Reading a Minibinder Interface on a Plant Bromodomain

The surface that this binder covers is built mostly from helices, with a short stretch of loop at one edge. It mixes aromatic and aliphatic side chains with acidic, basic and neutral polar ones. It belongs to a bromo domain-containing protein from rosids, and the sequence shown may be a single domain of that protein.

Target sequence: MAEGCQKEIGEKRRPVVDVGTYGAEYTPATKRRRVGEVGLANILEGIVDALKDRVEVSYLFMKPVPKKEAPDYLDIIKRPMDLSTIRDKVRKMEYKDRNEFRHDMWQIAYNAHVYNDRRNPGIPPLADQLLELCDYLLMEKQESLSEAEAGI

The binder is a 67-residue minibinder with two helices joined by a loop.

Starting sequence: MSKAEQAAILMKEYLQAYKAAKDRLRQWKKDAGDASGEEVEAAIEGREVETRALWLEFDRQMKAVDQ

Co-folded model of the target and the binder:
């Protein structure tokens, strides 16, 4: 038996023993997950920054729609989303893979179509272009995204 | 074929299918004329469900190229 850890345990209940605390950031599995999460967050933050830099398609989606500008927006849109909210979620490491991130990007486009179809018909095409650019950036980062996700 | 060439082909196919879904919704709106707001919202939701499914299949295919 090469290592008596047979317990592979699962580390399930090993909070760390020796320090008498349950340091989640202490155990090896938790540490590897944290490194993967930071790696994913760094890649996704770069994608958000690149999207924000393409101002010609991103300028309307930078921040939540203000109630003053659209008082009925939340009566129609059940799940508001925007690039600043996504960036906050990236920085909080709330996304576990690229598909959760992409889902929020998709929500921006969905909301734009639902709210603006008969109000501002030029806006939905811009949201579609933003999502298409996001999809391209996700494809460019495919290998690094897969590597970071494997660490989670 | 290299992994990069395979990825480019998958991306072109995905974008083409996505554009076709957008074009079908645009044509539906022209043909629908006096559709109710509820019918228009249902059509938009149906296209978004379709395009999300296209993305997920594209993502699955891209992950397979990496392997």
């Amino acid at each position: 038996m090469a290592e008596g850890c047979q317990k592979e345990i699962g580390e399930k209940r090993r909070p760390v023993v020796d320090v008498g605390t349950y340091g989640a950031e202490y155990t090896p599995a938790t540490k590897r997950r944290r490194v993967g999460e930071v790696g994913l967050a760094n890649i996704l933050e770069g994608i958000v920054d690149a999207l924000k830099d393409r101002v010609e398609v991103s300028y309307l989606f930078m921040k939540p729609v203000p109630k003053k500008e659209a008082p009925d927006y939340l009566d129609i849109i059940k799940r508001p989303m925007d690039l600043s909210t996504i960036r906050d979620k990236v920085r909080k490491m709330e996304y576990k893979d690229r598909n959760e991130f992409r889902h929020d990007m998709w929500q921006i486009a969905y909301n734009a179509h639902v709210y603006n179809d008969r109000r501002n018909p030029g806006i939905p095409p811009l949201a579609d272009q933003l999502l298409e650019l996001c999809d391209y950036l996700l494809m460019e980062k495919q290998e690094s995204l897969s590597e970071a996700e494997a660490g989670i | 074929m290299s992994k990069a060439e395979q990825a480019a082909i998958l991306m072109k196919e995905y974008l083409q299918a996505y554009k076709a879904a957008k074009d079908r919704l645009r044509q539906w709106k022209k043909d629908a004329g006096d559709a109710s707001g509820e019918e228009v919202e249902a059509a938009i939701e149906g296209r978004e469900v379709e395009t999300r499914a296209l993305w997920l299949e594209f993502d699955r295919q891209m992950k397979a190229v990496d392997q």

Every structure and outcome here comes from prediction, and none from measurement. Each mutant is made from the best design so far, called the reference, and is compared with it. Mutations are always in the binder.

What happens with arginine in place of Tyr18, a residue on the first helix that only grazes the target's Asp128 and Leu131?

Result: The mutation is predicted to stabilize the complex greatly, and this mutant becomes the reference. Arg18 forms a salt bridge with target Asp135 and a hydrogen bond to the backbone of Asp128. A long, positive side chain probably suits this acidic stretch well enough to offset the nearby charge of target Arg102.

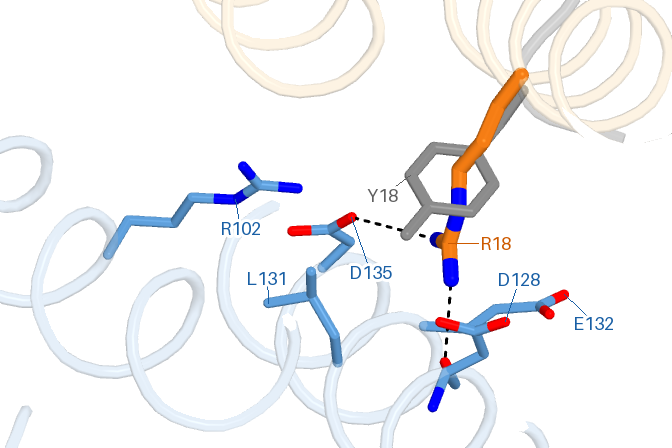
Arginine in place of Tyr18 near target Arg102, Asp128 and Asp135, with the old side chain gray, the new one orange and target residues blue. Each close-up shows one of several predicted models, with close polar atoms joined by dashes; the discussion ignores those that don't recur across predictions.

How does the first helix's pairing with the target respond to phenylalanine in place of Tyr14 and methionine in place of Leu15, together with glycine in place of Arg47 on the second helix? Tyr14 hydrogen-bonds to target Arg102 and Asp135, Leu15 rests against target Glu132 and Tyr136, and Arg47 hydrogen-bonds to target His113.

Result: The calculation strongly disfavors this mutant, and the reference stands. No reliable binding arrangement emerges. Phenylalanine lacks tyrosine's hydrogen-bonding hydroxyl, and glycine both removes a side chain and tends to loosen a helix, so either could contribute.

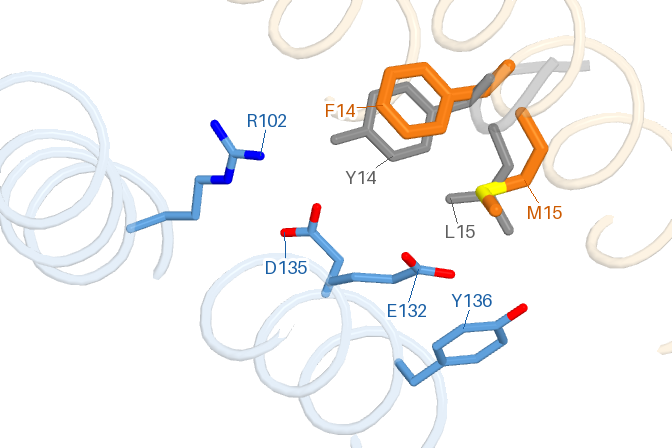
Methionine in place of Leu15 and phenylalanine in place of Tyr14, overlaid on the reference pose beside target Arg102, Glu132, Asp135 and Tyr136.

What about isoleucine in place of Lys29, leucine in place of Glu41 and valine in place of Glu48? Lys29, on the first helix, forms a salt bridge with target Asp117. On the second, Glu41 touches target Val114, while Glu48 lies against target Tyr110 and His113, makes a backbone hydrogen bond with Trp106 and sits near the like charge of Asp128.

Result: Together they are predicted to destabilize the complex severely, and none is kept. The binder cannot be placed with confidence. Losing the Lys29 salt bridge is one possible cause, but the three effects cannot be separated.

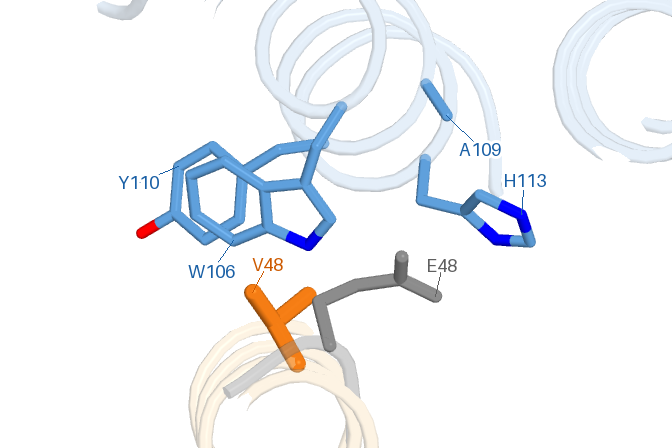
Valine in place of Glu48, overlaid on the reference pose with target Trp106, Ala109, Tyr110 and His113.

What does phenylalanine in place of Glu48 do on its own, where the glutamate meets target Trp106, Tyr110 and His113 close to Asp128?

Result: This mutant is strongly favored by the calculation and takes over as the reference. Phe48 keeps the backbone hydrogen bond and nestles among target Trp106, Ala109, Tyr110 and His113. Elsewhere, binder Arg47 gains a salt bridge with target Asp128, and binder Lys22 one with Glu132. The ring likely fits this aromatic patch better than a carboxylate, while also removing a repulsion.

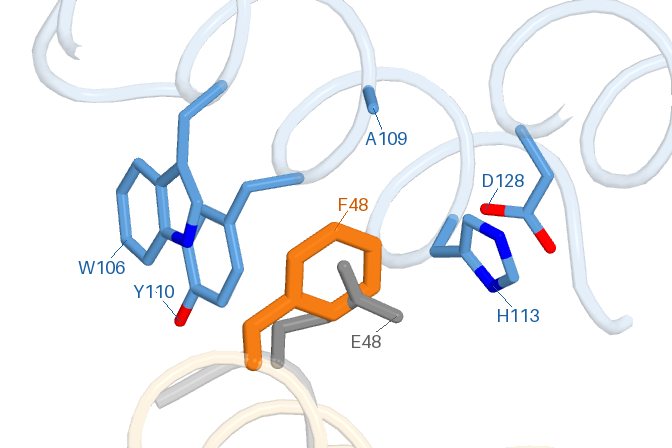
Phenylalanine in place of Glu48 among target Trp106, Ala109, Tyr110, His113 and Asp128.

How does the second helix take serine in place of Ile44, phenylalanine in place of Glu45 and asparagine in place of Leu56? Ile44 lies across target Tyr110, His113, Val114 and Asp117, Glu45 touches Tyr110, and Leu56 touches target Asn99.

Result: The set is heavily disfavored by the calculation and is dropped. There is no trustworthy pose to inspect. A small, polar serine would plausibly leave uncovered the surface that Ile44 buries, although the other mutations may share the blame.

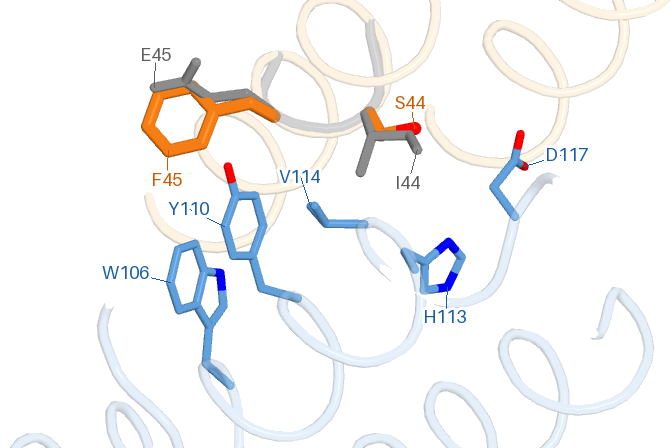
Serine in place of Ile44 and phenylalanine in place of Glu45, overlaid on the reference pose near target Tyr110, His113, Val114 and Asp117.

What follows from histidine in place of Lys22, which leans on target Asp128 from the first helix and forms a salt bridge with Glu132?

Result: Predicted stability is about the same, so the reference keeps lysine. His22 still touches Asp128 but gives up the salt bridge, while binder Lys63 gains one with target Glu149. The lost pairing may be worth little, or may be compensated.

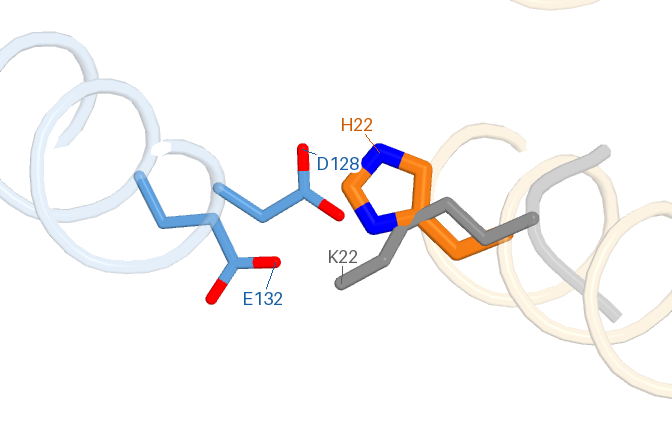
Histidine in place of Lys22 beside target Asp128 and Glu132.

And leucine in place of Asp59, a second-helix residue with a salt bridge to target Arg98 and a hydrogen bond to Asn99?

Result: Leucine is predicted to destabilize the complex, and aspartate stays. Leu59 rests against Arg98 but can make neither polar interaction, which suggests that this site rewards matching charge and hydrogen bonding more than simple contact.

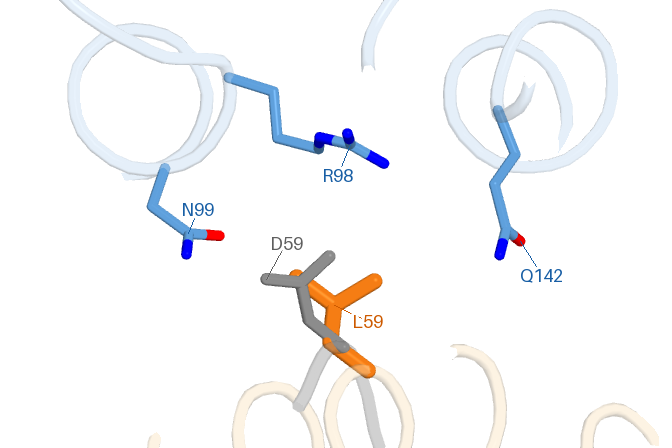
Leucine in place of Asp59 near target Arg98, Asn99 and Gln142.

What comes of isoleucine in place of Tyr14, methionine in place of Lys22 and threonine in place of Met62? Tyr14 hydrogen-bonds to target Arg102 and Asp135 and touches Met139. Lys22 meets target Asp128 and Glu132, and Met62, late in the second helix, lies against target Gln142.

Result: The calculation disfavors the combination by a wide margin, leaving the reference unchanged. Ile14 has no lasting contact, Met22 only skims target His113 and Asp128, and Thr62 hardly reaches Gln142. Since position 22 tolerates histidine, losing Tyr14 is a reasonable suspect, though it is not tested alone.

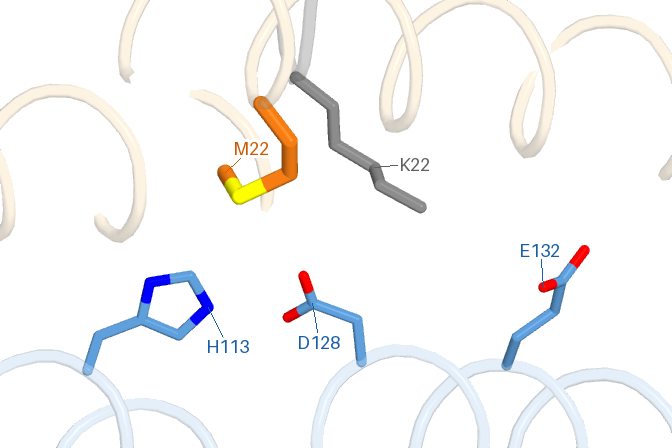
Methionine in place of Lys22 near target His113, Asp128 and Glu132.

What is the effect of asparagine in place of Asp66? This residue, at the end of the second helix, hydrogen-bonds to target Gln142 and sits near the negative charge of Glu143.

Result: The calculation has no clear preference, and Asp66 remains. Asn66 escapes the like charge but only brushes Gln142, so a small gain and a small loss may cancel.

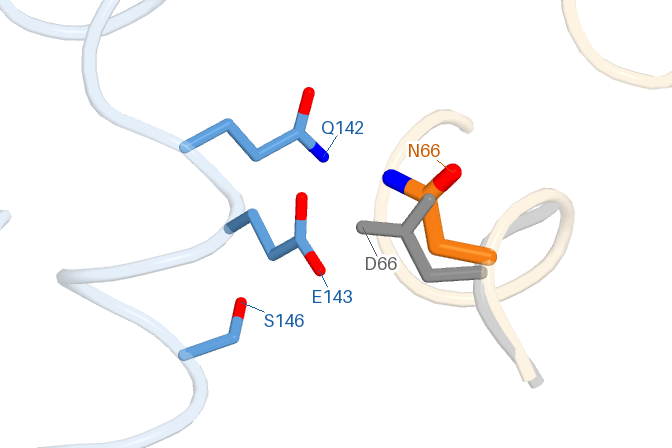
Asparagine in place of Asp66 beside target Gln142, Glu143 and Ser146.

How does tryptophan fare in place of Arg52, which hydrogen-bonds to target His103 and lies against His103 and Trp106 midway along the second helix?

Result: The complex is predicted to be about as stable as before, and the mutation is not adopted. Trp52 spreads over target Asn99, Arg102, His103 and Trp106, but the hydrogen bond disappears, as do binder Lys22's contacts with target Asp128 and Glu132. Broader packing perhaps only repays those losses.

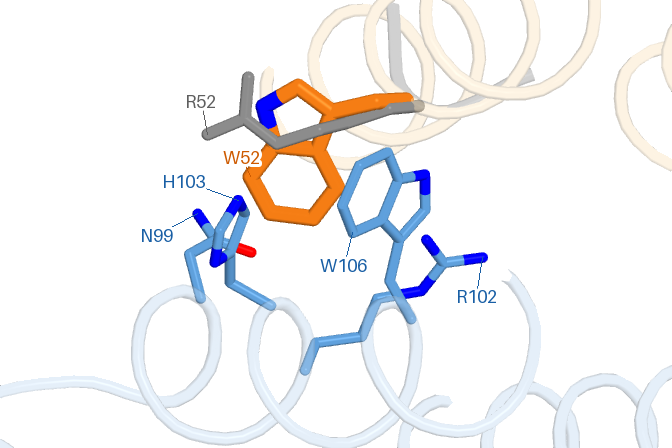
Tryptophan in place of Arg52 with target Asn99, Arg102, His103 and Trp106.

What happens with lysine in place of Ala7, lysine in place of Met11 and asparagine in place of Ala32? On the first helix, Met11 touches target Met139 and Ala7 has no consistent partner. Ala32, in the loop, has none either.

Result: These mutations are predicted to stabilize the complex, and all three pass into the reference. Lys7 hydrogen-bonds to target Gln142 and forms a salt bridge with Glu143, Lys11 still touches Met139, and Asn32 stays unengaged. Binder Leu15 also reaches target Met139, and binder Lys63 pairs with Glu149. Lys7 offers a plausible explanation, but the gain belongs to the group.

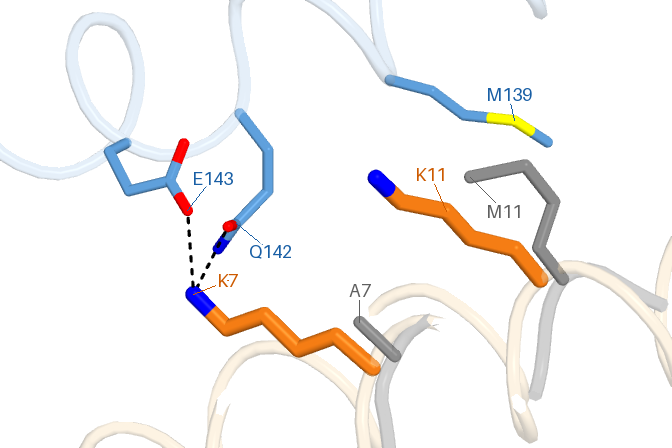
Lysines in place of Ala7 and Met11 near target Met139, Gln142 and Glu143.

What about glutamine in place of the new Lys11, which lies against target Met139?

Result: The prediction hardly moves, and Lys11 is retained. Gln11 makes the same contact, suggesting that a positive charge is not required here.

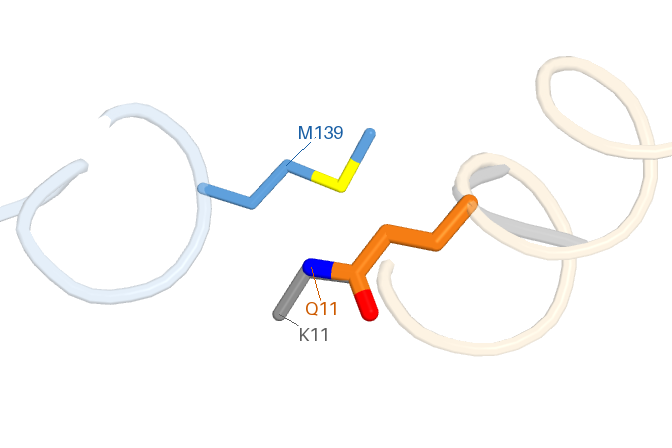
Glutamine in place of Lys11 against target Met139.

How does the interface respond to arginine in place of Phe48, whose ring sits among target Trp106, Ala109, Tyr110 and His113, with acidic Asp128 nearby?

Result: Arginine is predicted to destabilize the complex sharply, so Phe48 stays. No dependable pose is found. With both glutamate and arginine far behind phenylalanine, this patch appears to prefer a nonpolar ring to a charge of either sign.

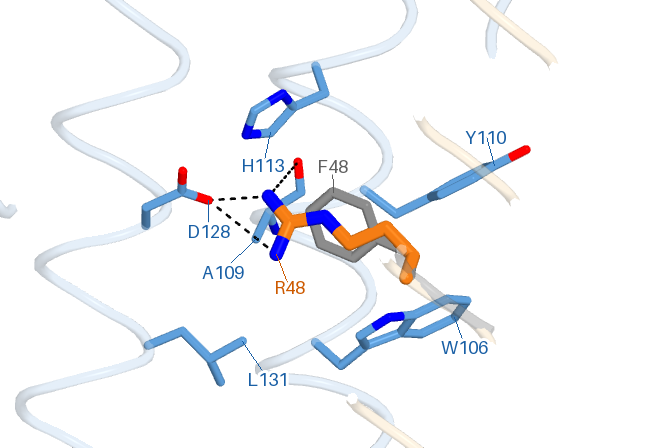
Arginine in place of Phe48 with target Trp106, Ala109, Tyr110, His113 and Asp128.

What comes of asparagine in place of Ser36, methionine in place of Glu45 and serine in place of Asp66? Ser36, in the loop, grazes target Arg118, Glu45 rests on target Tyr110, and Asp66 hydrogen-bonds to target Gln142.

Result: The mutant is neither favored nor disfavored, and the reference holds. Each new residue repeats its predecessor's contact, which probably explains the tie. An added backbone hydrogen bond between binder Gly33 and target Arg118 brings no evident benefit.

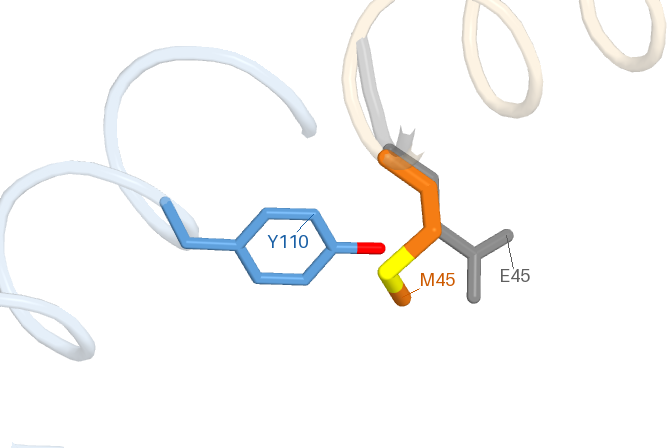
Methionine in place of Glu45 beside target Tyr110.

What if the binder has proline in place of Gly33, isoleucine in place of Val40 and glutamine in place of Trp55? Gly33, in the loop, lightly touches target Arg118, and Val40, on the second helix, skims Asp117 and Arg118. Farther along, Trp55 hydrogen-bonds to target Asn99 and presses against Arg102, Asp135 and Leu138.

Result: The calculation disfavors this mutant, and it is set aside. Pro33 makes no steady contact, Ile40 remains marginal, and Gln55 touches only Arg102. Binder Lys7, Tyr14 and Ala35 also lose hydrogen bonds. Removal of the large ring is a likely cause, though the proline may matter too.

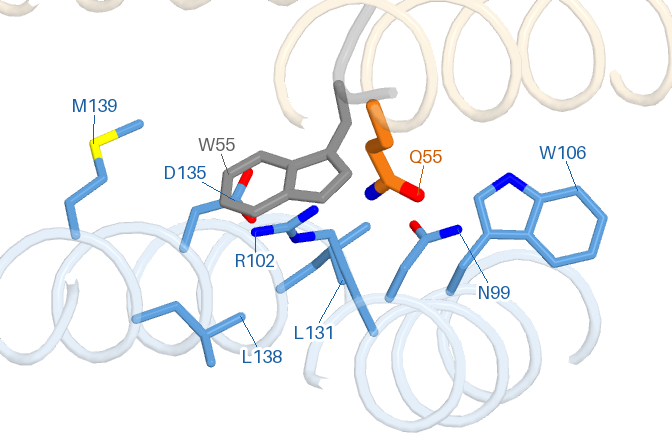
Glutamine in place of Trp55 near target Asn99, Arg102, Asp135 and Leu138.

What does leucine in place of Trp55 do alone, offering a hydrophobic side chain where tryptophan meets target Asn99, Arg102, Asp135 and Leu138?

Result: It is predicted to destabilize the complex greatly, and Trp55 is kept. Leu55 reaches only Arg102, and the hydrogen bonds from binder Lys7 to target Gln142 and from binder Tyr14 to Arg102 vanish. Neither leucine nor glutamine reproduces tryptophan's contacts, so the site seems to need its breadth, perhaps along with its hydrogen bond.

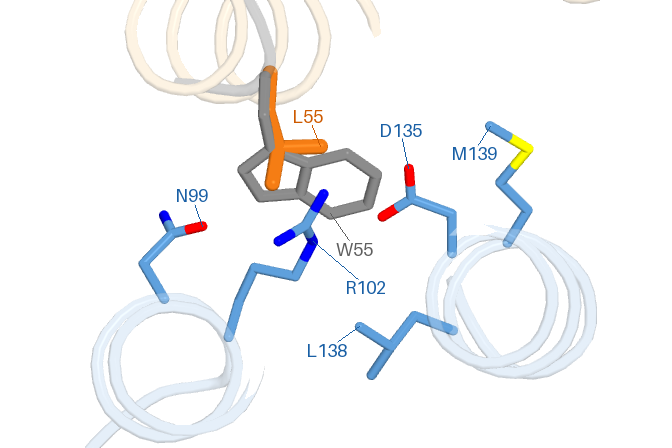
Leucine in place of Trp55 with target Asn99, Arg102, Asp135, Leu138 and Met139.

And leucine in place of Glu45, the second-helix residue resting on target Tyr110?

Result: Computed stability is essentially unchanged, and glutamate stays. Leu45 touches Tyr110 just as glutamate and methionine do, so this contact appears fairly indifferent to charge.

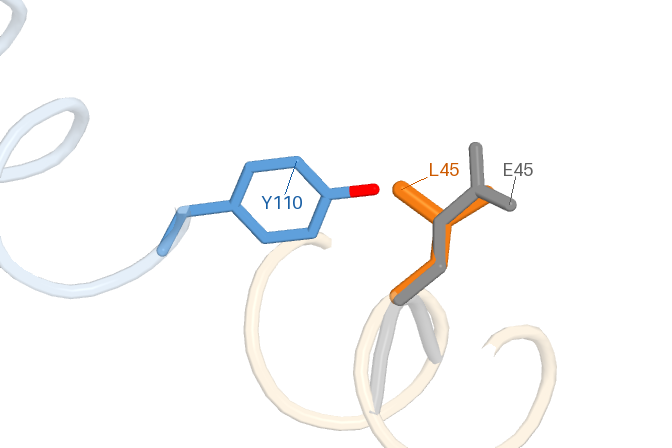
Leucine in place of Glu45 against target Tyr110.

What follows from histidine in place of Glu41, which touches target Val114 early in the second helix?

Result: The calculation rates the two about equally, and the reference is unchanged. His41 keeps the Val114 contact and adds a hydrogen bond to target Tyr110. The contacts do not explain why this brings no gain.

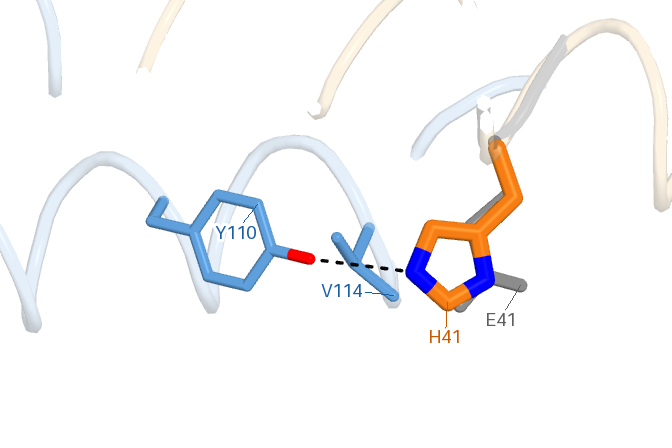
Histidine in place of Glu41 beside target Tyr110 and Val114.

The best design overall carries lysine in place of Ala7 and of Met11, arginine in place of Tyr18, asparagine in place of Ala32 and phenylalanine in place of Glu48. The calculation favors it strongly over the start and models its interface with confidence.

Final sequence: MSKAEQKAILKKEYLQARKAAKDRLRQWKKDNGDASGEEVEAAIEGRFVETRALWLEFDRQMKAVDQ

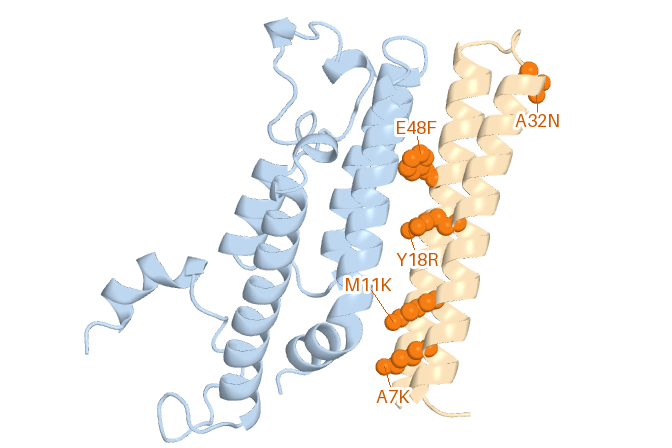
The whole final complex, with the target pale blue, the binder pale orange and side chains that differ from the start as orange spheres.

Against this target, the predictions favor two aromatic anchors on the binder's second helix: phenylalanine at 48, against target Trp106, Ala109, Tyr110 and His113, and tryptophan at 55, spanning target Asn99, Arg102, Asp135 and Leu138. They also favor complementary charges, with arginine at 18 facing target Asp135 and aspartate at 59 facing target Arg98.

Less direct evidence, from grouped mutations, supports a hydrogen-bonding tyrosine at binder position 14, a hydrophobic residue such as isoleucine at 44, and a lysine at 7 within reach of target Glu143. Binder positions 11, 22, 41, 45, 52 and 66 each accept at least one substitute with little predicted change. The predictions argue against a charged side chain at 48, a smaller one at 55 and a nonpolar one at 59.